A two-helix minibinder against a repressor protein

The binder covers a mostly helical surface in the C-terminal half of the target, a repressor protein, where aliphatic and aromatic side chains lie among charged ones. It is a 63-residue minibinder, and both of its helices touch this surface. All structures here are computed, and every gain, loss or tie is a calculated estimate, not a measurement.

Target sequence: MTILDRIRSLANDRKVTLAELERNLNFSNGSLRKWETSTPSGDKIEKIADYFNVSVDYLLGRTKNPYTSNDDLMNTQELETLIMFRKETEDMSDDEKERFNKALFSMMKNARALAKDDSFWK

Starting binder: SSKREELEAAADILEREHKEIQREIKRLKKRGAPKEEIRRAERRQERNQVSILLFLFNILSSQ

A model of the two together, with the target as the first chain:
């Protein structure tokens, strides 16, 4: 499988055409087709990986898991969580996203404090 | 205690990443960066948020 084959698969899953992808990433029209026979720059690979929220390693074929770097493999639970998270947040306003992000971070800090309490681990 | 150590290390990384990504997004928006650059940073934030959610699930299920 080429890098372009993986990009086509991701684009199809998200119902995005290659032309839309090129426009959204400010690539030249038709430039992705060149990747069938040539190696793209690392900058362009990173932009694609970020757009689809997948690892560069997945695009390069170094892993079968599309959703993390080699150090952060994504299991079934992680993938399901990402899909649900995207659905729950796609319609949020900027203000709602900011409040949600702050609330999530606050919850993490509280949970971290509990984790440092020896009685929590029994 | 390996699970406890893993969760504490993950919390440190997640907190650091959260602050870094938030600062970057604010900077990009303030300077009027291209939409693609802002979208890329927001996707990084999304991955960080998912990781935080999973961290919370791991902590709560460990009670």
């Amino acid at each position: 499988m080429t890098i372009l084959d993986r990009i086509r698969s991701l684009a199809n899953d998200r119902k995005v055409t290659l032309a839309e992808l090129e426009r959204n990433l400010n690539f030249s029209n038709g430039s992705l087709r060149k990747w069938e026979t040539s190696t793209p720059s690392g900058d362009k690979i990173e932009k694609i990986a970020d757009y689809f929220n997948v690892s560069v390693d997945y695009l390069l074929g170094r892993t079968k898991n599309p959703y993390t770097s080699n150090d952060d493999l994504m299991n079934t639970q992680e993938l399901e969580t990402l899909i649900m998270f995207r659905k729950e947040t796609e319609d949020m306003s900027d203000d709602e996203k900011e409040r949600f992000n702050k609330a999530l971070f606050s919850m993490m800090k509280n949970a971290r404090a509990l984790a440092k309490d020896d009685s929590f681990w029994k | 205690s390996s699970k406890r150590e893993e969760l504490e290390a993950a919390a440190d990384i997640l907190e650091r990443e959260h602050k870094e990504i938030q600062r970057e997004i604010k900077r990009l928006k303030k300077r009027g960066a291209p939409k693609e650059e802002i979208r890329r940073a927001e996707r990084r934030q999304e991955r960080n948020q998912v990781s935080i959610l999973l961290f919370l699930f791991n902590i709560l299920s460990s009670q």

Mutations always refer to the binder, and each variant is built on and compared with the baseline, the best design so far.

1. R4M, A11D and E46Q together are predicted to weaken binding greatly. No reliable pose emerges, so only the old contacts can guide us. Binder R4 and E46 form salt bridges with target D118 and R86, and both mutations remove the necessary charge, while A11D puts a carboxylate where a methyl group meets target R112. Any of these could contribute.

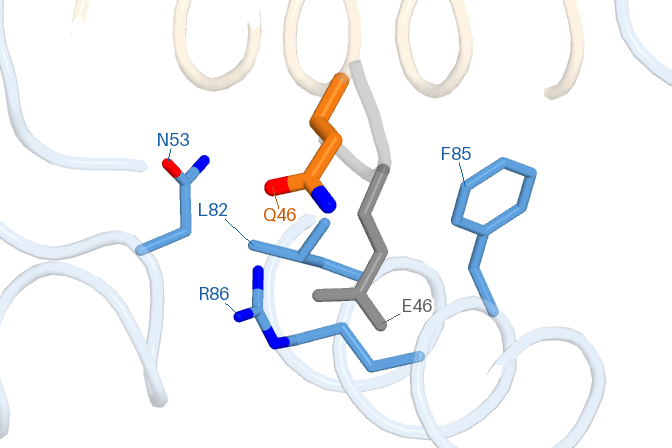
E46Q near target L82, F85 and R86, with the old side chain gray, the new one orange and target residues blue. Only one of the repeated predictions is pictured each time, with dashes for its possible hydrogen bonds; the text counts only contacts that most of the models share.

2. With E8L and E15D, predicted binding is improved. On the first helix, the glutamate at 8 only grazes target A115 and K116, whereas leucine rests against both, plausibly suiting the alanine methyl and the lysine's hydrocarbon stem. The shorter D15 keeps target F105 and M108 but gives up a salt bridge to R112. Binder R4 also gains a hydrogen bond to the target backbone at A115. Both mutations enter the baseline.

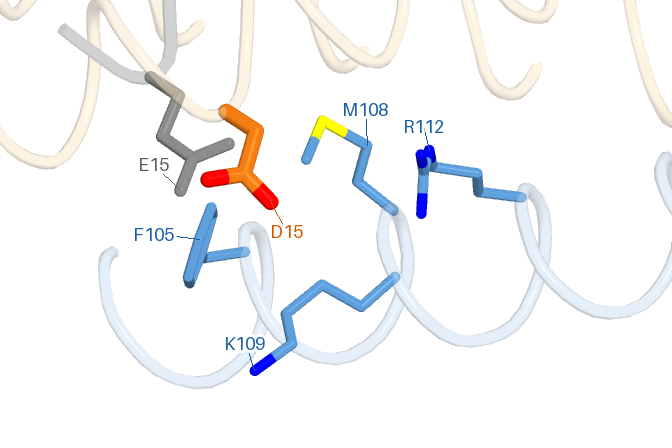
E15D with target F105, M108, K109 and R112.

3. The variant carrying H18Y and L53I is superior by the score. Tyrosine keeps the histidine's contact with target F105 and extends to N101. On the second helix, I53 meets the same target residues as leucine did, T81, F85 and L104, though binder V50 loses touch with F85. The larger ring is the more visible change, but its effect is not isolated. Both are kept.

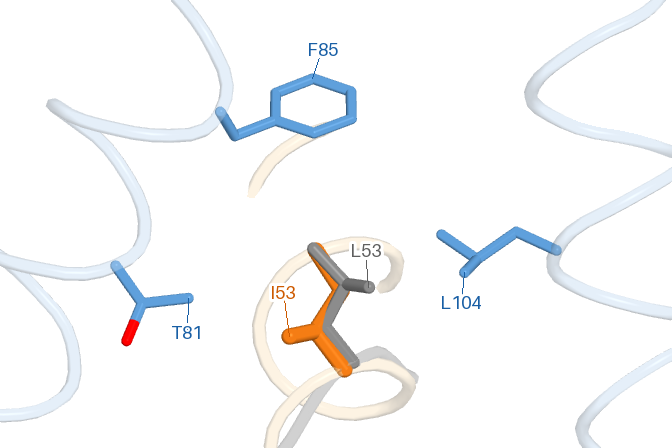
L53I with target T81, F85 and L104.

4. R4F with R40T sharply reduces predicted binding. The complex can no longer be modelled with confidence. Binder R40 has no stable contact to lose, but R4 pairs with target D118, hydrogen-bonds to the backbone of K116 and lies against W121. Phenylalanine could replace only the last of these, which makes position 4 the likelier cause.

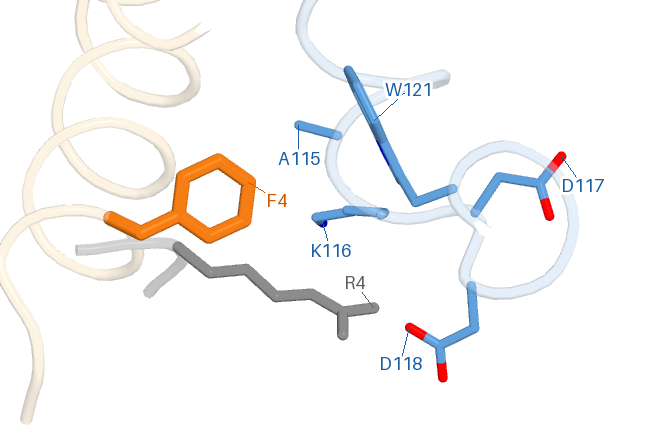
R4F with target A115, K116, D118 and W121.

5. Y18A plus I53V is far inferior by the score. Alanine still touches target F105 but cannot reach N101, and valine loses F85 and only brushes T81 and L104. Binder V50 regains F85, while several other contacts lapse. Shrinking both side chains probably leaves this nonpolar stretch underfilled.

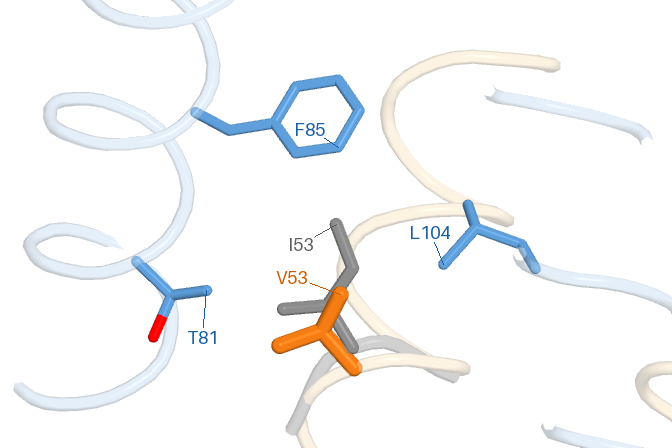
I53V with target T81, F85 and L104.

6. Q49L and L56I are predicted to strengthen binding. Leucine at 49 gives up a hydrogen bond to target N101 but still sits against F85, N101 and L104, a largely greasy setting that may suit it better than an amide. I56 adds target M108 to the existing M107 contact, and neighbouring binder F55 picks up A111 and R112. The pair is carried forward.

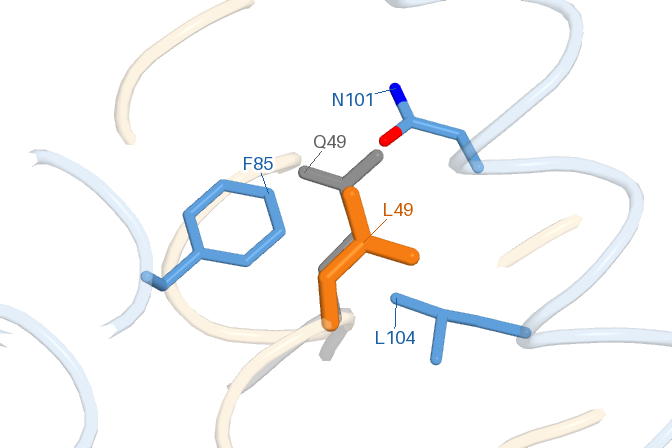
Q49L with target F85, N101 and L104.

7. A9R and I59V leave predicted binding essentially unchanged. Position 9 makes no lasting contact either way, and valine at 59 reaches target A111 and F120 just as isoleucine does, so the extra carbon looks dispensable. The baseline stays.

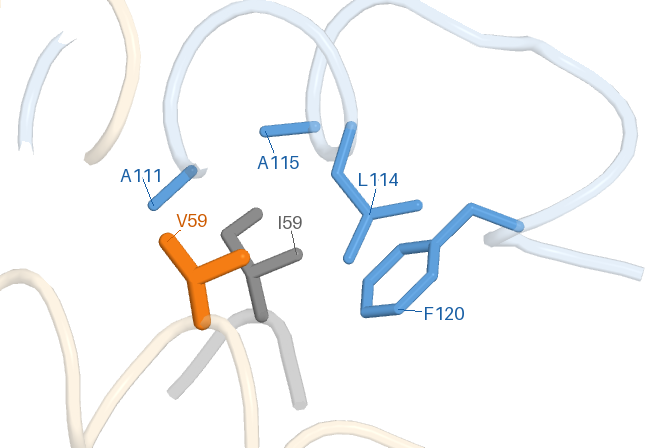
I59V with target A111, L114, A115 and F120.

8. Combining K3L, N58E and I59V gives about the same predicted binding. L3 gains target W121, position 58 stays out of contact, and V59 touches A115 as well as A111 and F120. Binder L14 and L54 lose target M108 and T81 respectively, which may offset the gains. Nothing is kept.

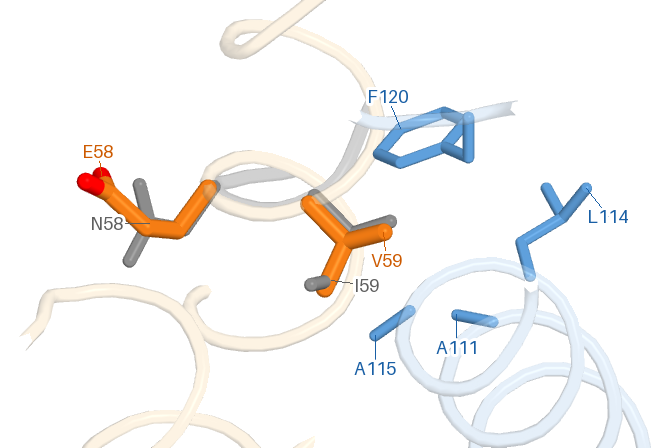
I59V and N58E with target A111, L114, A115 and F120.

9. I21V and F57S make no appreciable difference to the score. Neither position engages the target steadily before or after, which probably explains why even losing an aromatic ring is tolerated. The baseline is retained.

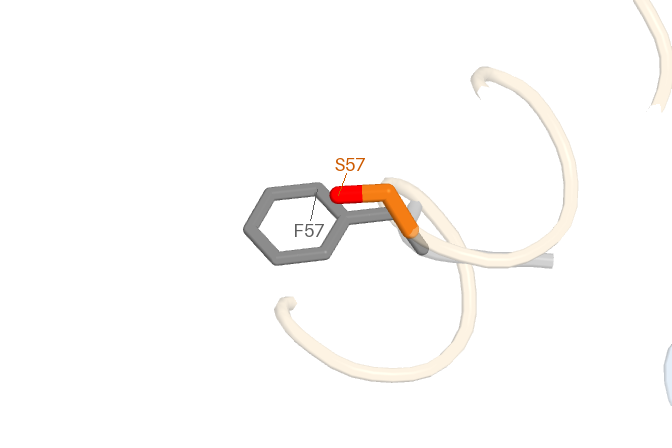
F57S, with no target residue near enough to draw.

10. Predicted binding falls steeply with A11V and I56K. There is no trustworthy pose to inspect. Binder I56 lies against target M107 and M108, where a lysine charge would be costly to bury, and valine may crowd the spot where A11 meets target R112. The two effects cannot be separated.

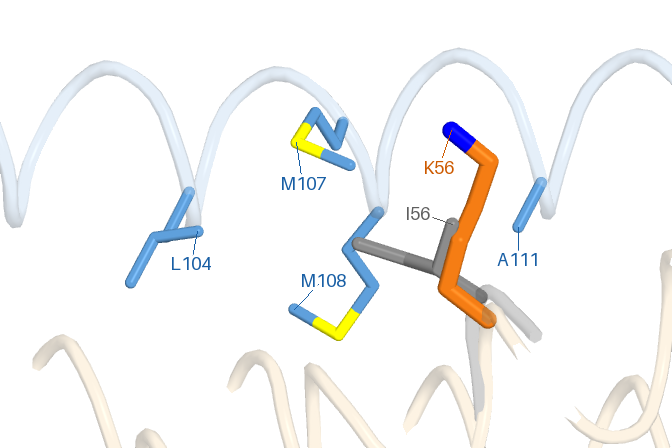
I56K with target L104, M107, M108 and A111.

11. E46K together with I59L is predicted to weaken binding substantially. Lysine still touches target L82, but the salt bridge to R86 becomes a close approach of two positive charges. L59 adds target A115 and W121, and binder R43 finds new partners, yet binder L8, L49 and F55 each lose a contact. The charge reversal is the most plausible cause.

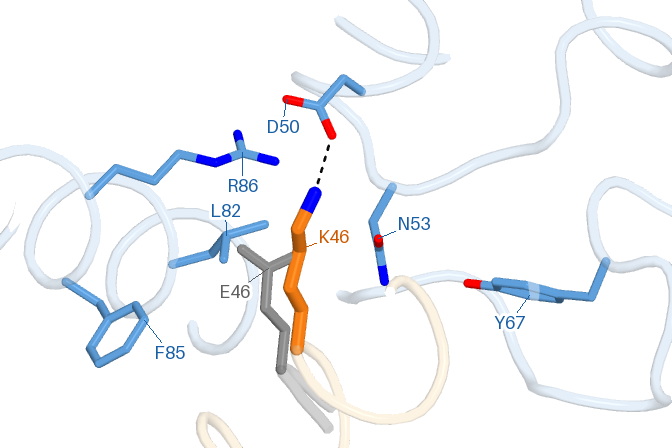
E46K with target L82, F85, R86 and their neighbours.

12. L8D, L49R and L54Q yield a variant that is much inferior by the score. D8 forms salt bridges with target R112 and K116 but leaves A115. R49 keeps the leucine's partners and hydrogen-bonds to target N101, while Q54 trades packing on Q77 and T81 for a hydrogen bond to T81. Binder R4 also loses its hydrogen bonds to the target backbone. The new polar interactions apparently do not repay the cost of replacing three leucines with groups that prefer water.

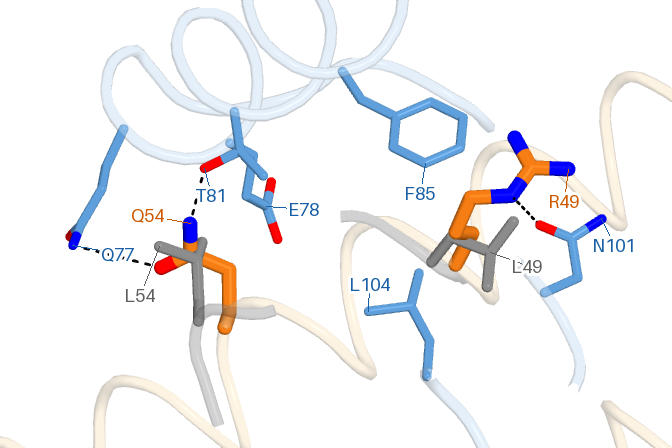
L49R and L54Q with target Q77, E78, T81, F85, N101 and L104.

13. With L7R, L49P and F55R, predicted binding is greatly reduced. The binder has no dependable placement. The arginines replace nonpolar side chains, L7 on target W121 and F55 on target M108, A111 and R112, and proline is likely to disrupt the second helix where it meets target F85 and L104.

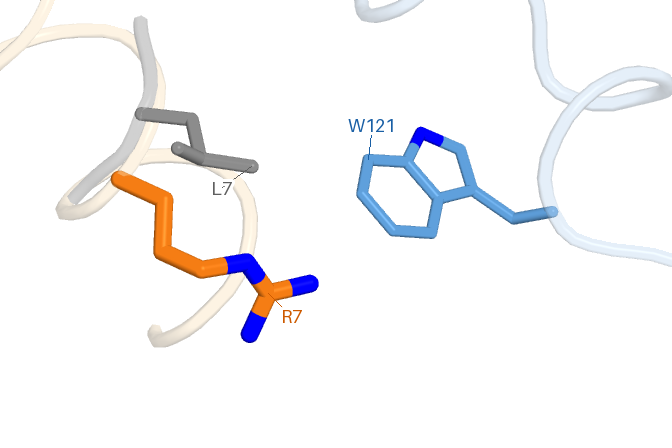
L7R near target W121, with the variant laid onto the earlier design's pose.

14. E36N and R40Y score about level with the baseline. Position 36 has no persistent contact, and tyrosine at 40 loses only the arginine's glancing touch on target D50. Both seem peripheral, and neither is adopted.

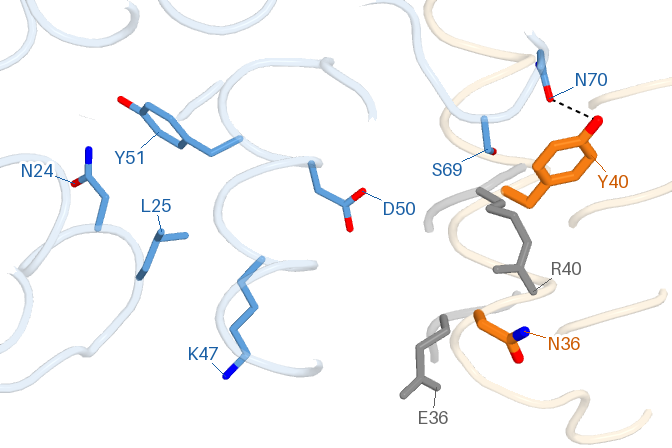
R40Y and E36N with target K47, D50, Y51 and other nearby residues.

15. R43Y, I59V and S62L improve predicted binding. Y43 abandons a salt bridge to target D50 and only skims D71, M74, L82 and R86. V59 keeps target A111 and F120. Where serine at 62 hardly reaches target F120, leucine lies against both F120 and W121. Since I59V appears in two neutral variants, this aromatic packing is the most attractive explanation, though Y43 may contribute. All three join the baseline.

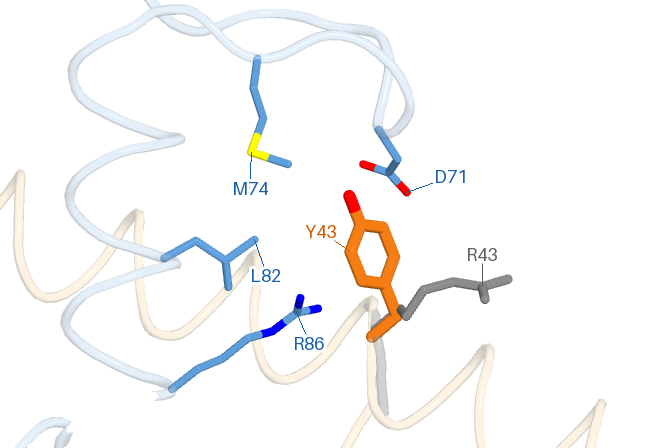
R43Y with target D71, M74, L82 and R86, the old binder laid onto the new pose.

16. For D15E, F55Y and L60M, predicted binding is effectively unchanged. E15 keeps target F105 and adds a salt bridge to K109, and M60 settles against A111 and L114. Meanwhile Y55 loses target R112, and binder K19 leaves F105. Gains and losses may cancel, and the baseline stands.

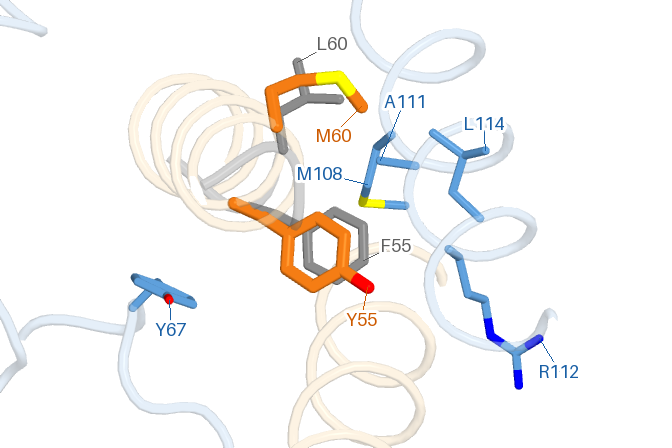
F55Y and L60M with target Y67, M108, A111, R112 and L114.

The best design is variant 15, which carries E8L, E15D, H18Y, R43Y, Q49L, L53I, L56I, I59V and S62L. Its interface is modelled with confidence, and its predicted binding is far better than that of the starting binder.

Final binder: SSKREELLAAADILDREYKEIQREIKRLKKRGAPKEEIRRAEYRQERNLVSIILFIFNVLSLQ

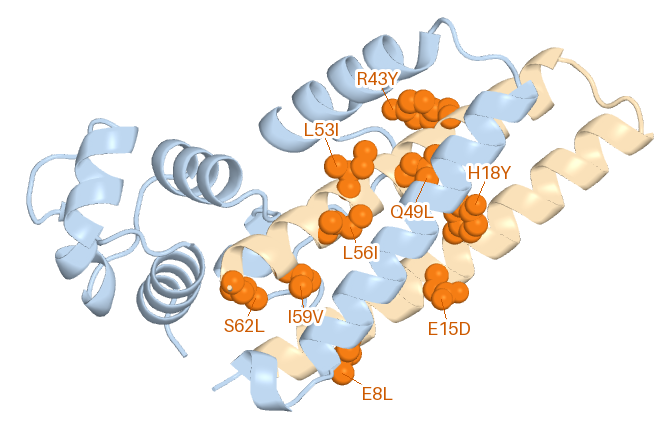
The final complex, with the target pale blue, the binder pale orange and side chains that differ from the start as orange spheres.

The predictions favor a continuous nonpolar face on the binder's second helix: L49, I53 and L54 along target T81, F85 and L104, then F55 and I56 over target M107, M108 and A111. At the helix end, they favor valine or isoleucine at 59 and leucine at 62 against target F120. On the first helix, they favor leucines at 7 and 8 by target W121 and A115, a small residue at 11, and tyrosine at 18 across target N101 and F105. Two charges appear worth keeping, binder R4 opposite target D118 and binder E46 opposite target R86.

Binder positions 9, 21, 36, 57 and 58 look tolerant. The changes to avoid are charges or proline in the nonpolar face, smaller side chains at 18 and 53 together, and a positive residue facing target R86. Because every variant combines mutations, these preferences for single positions remain inferences.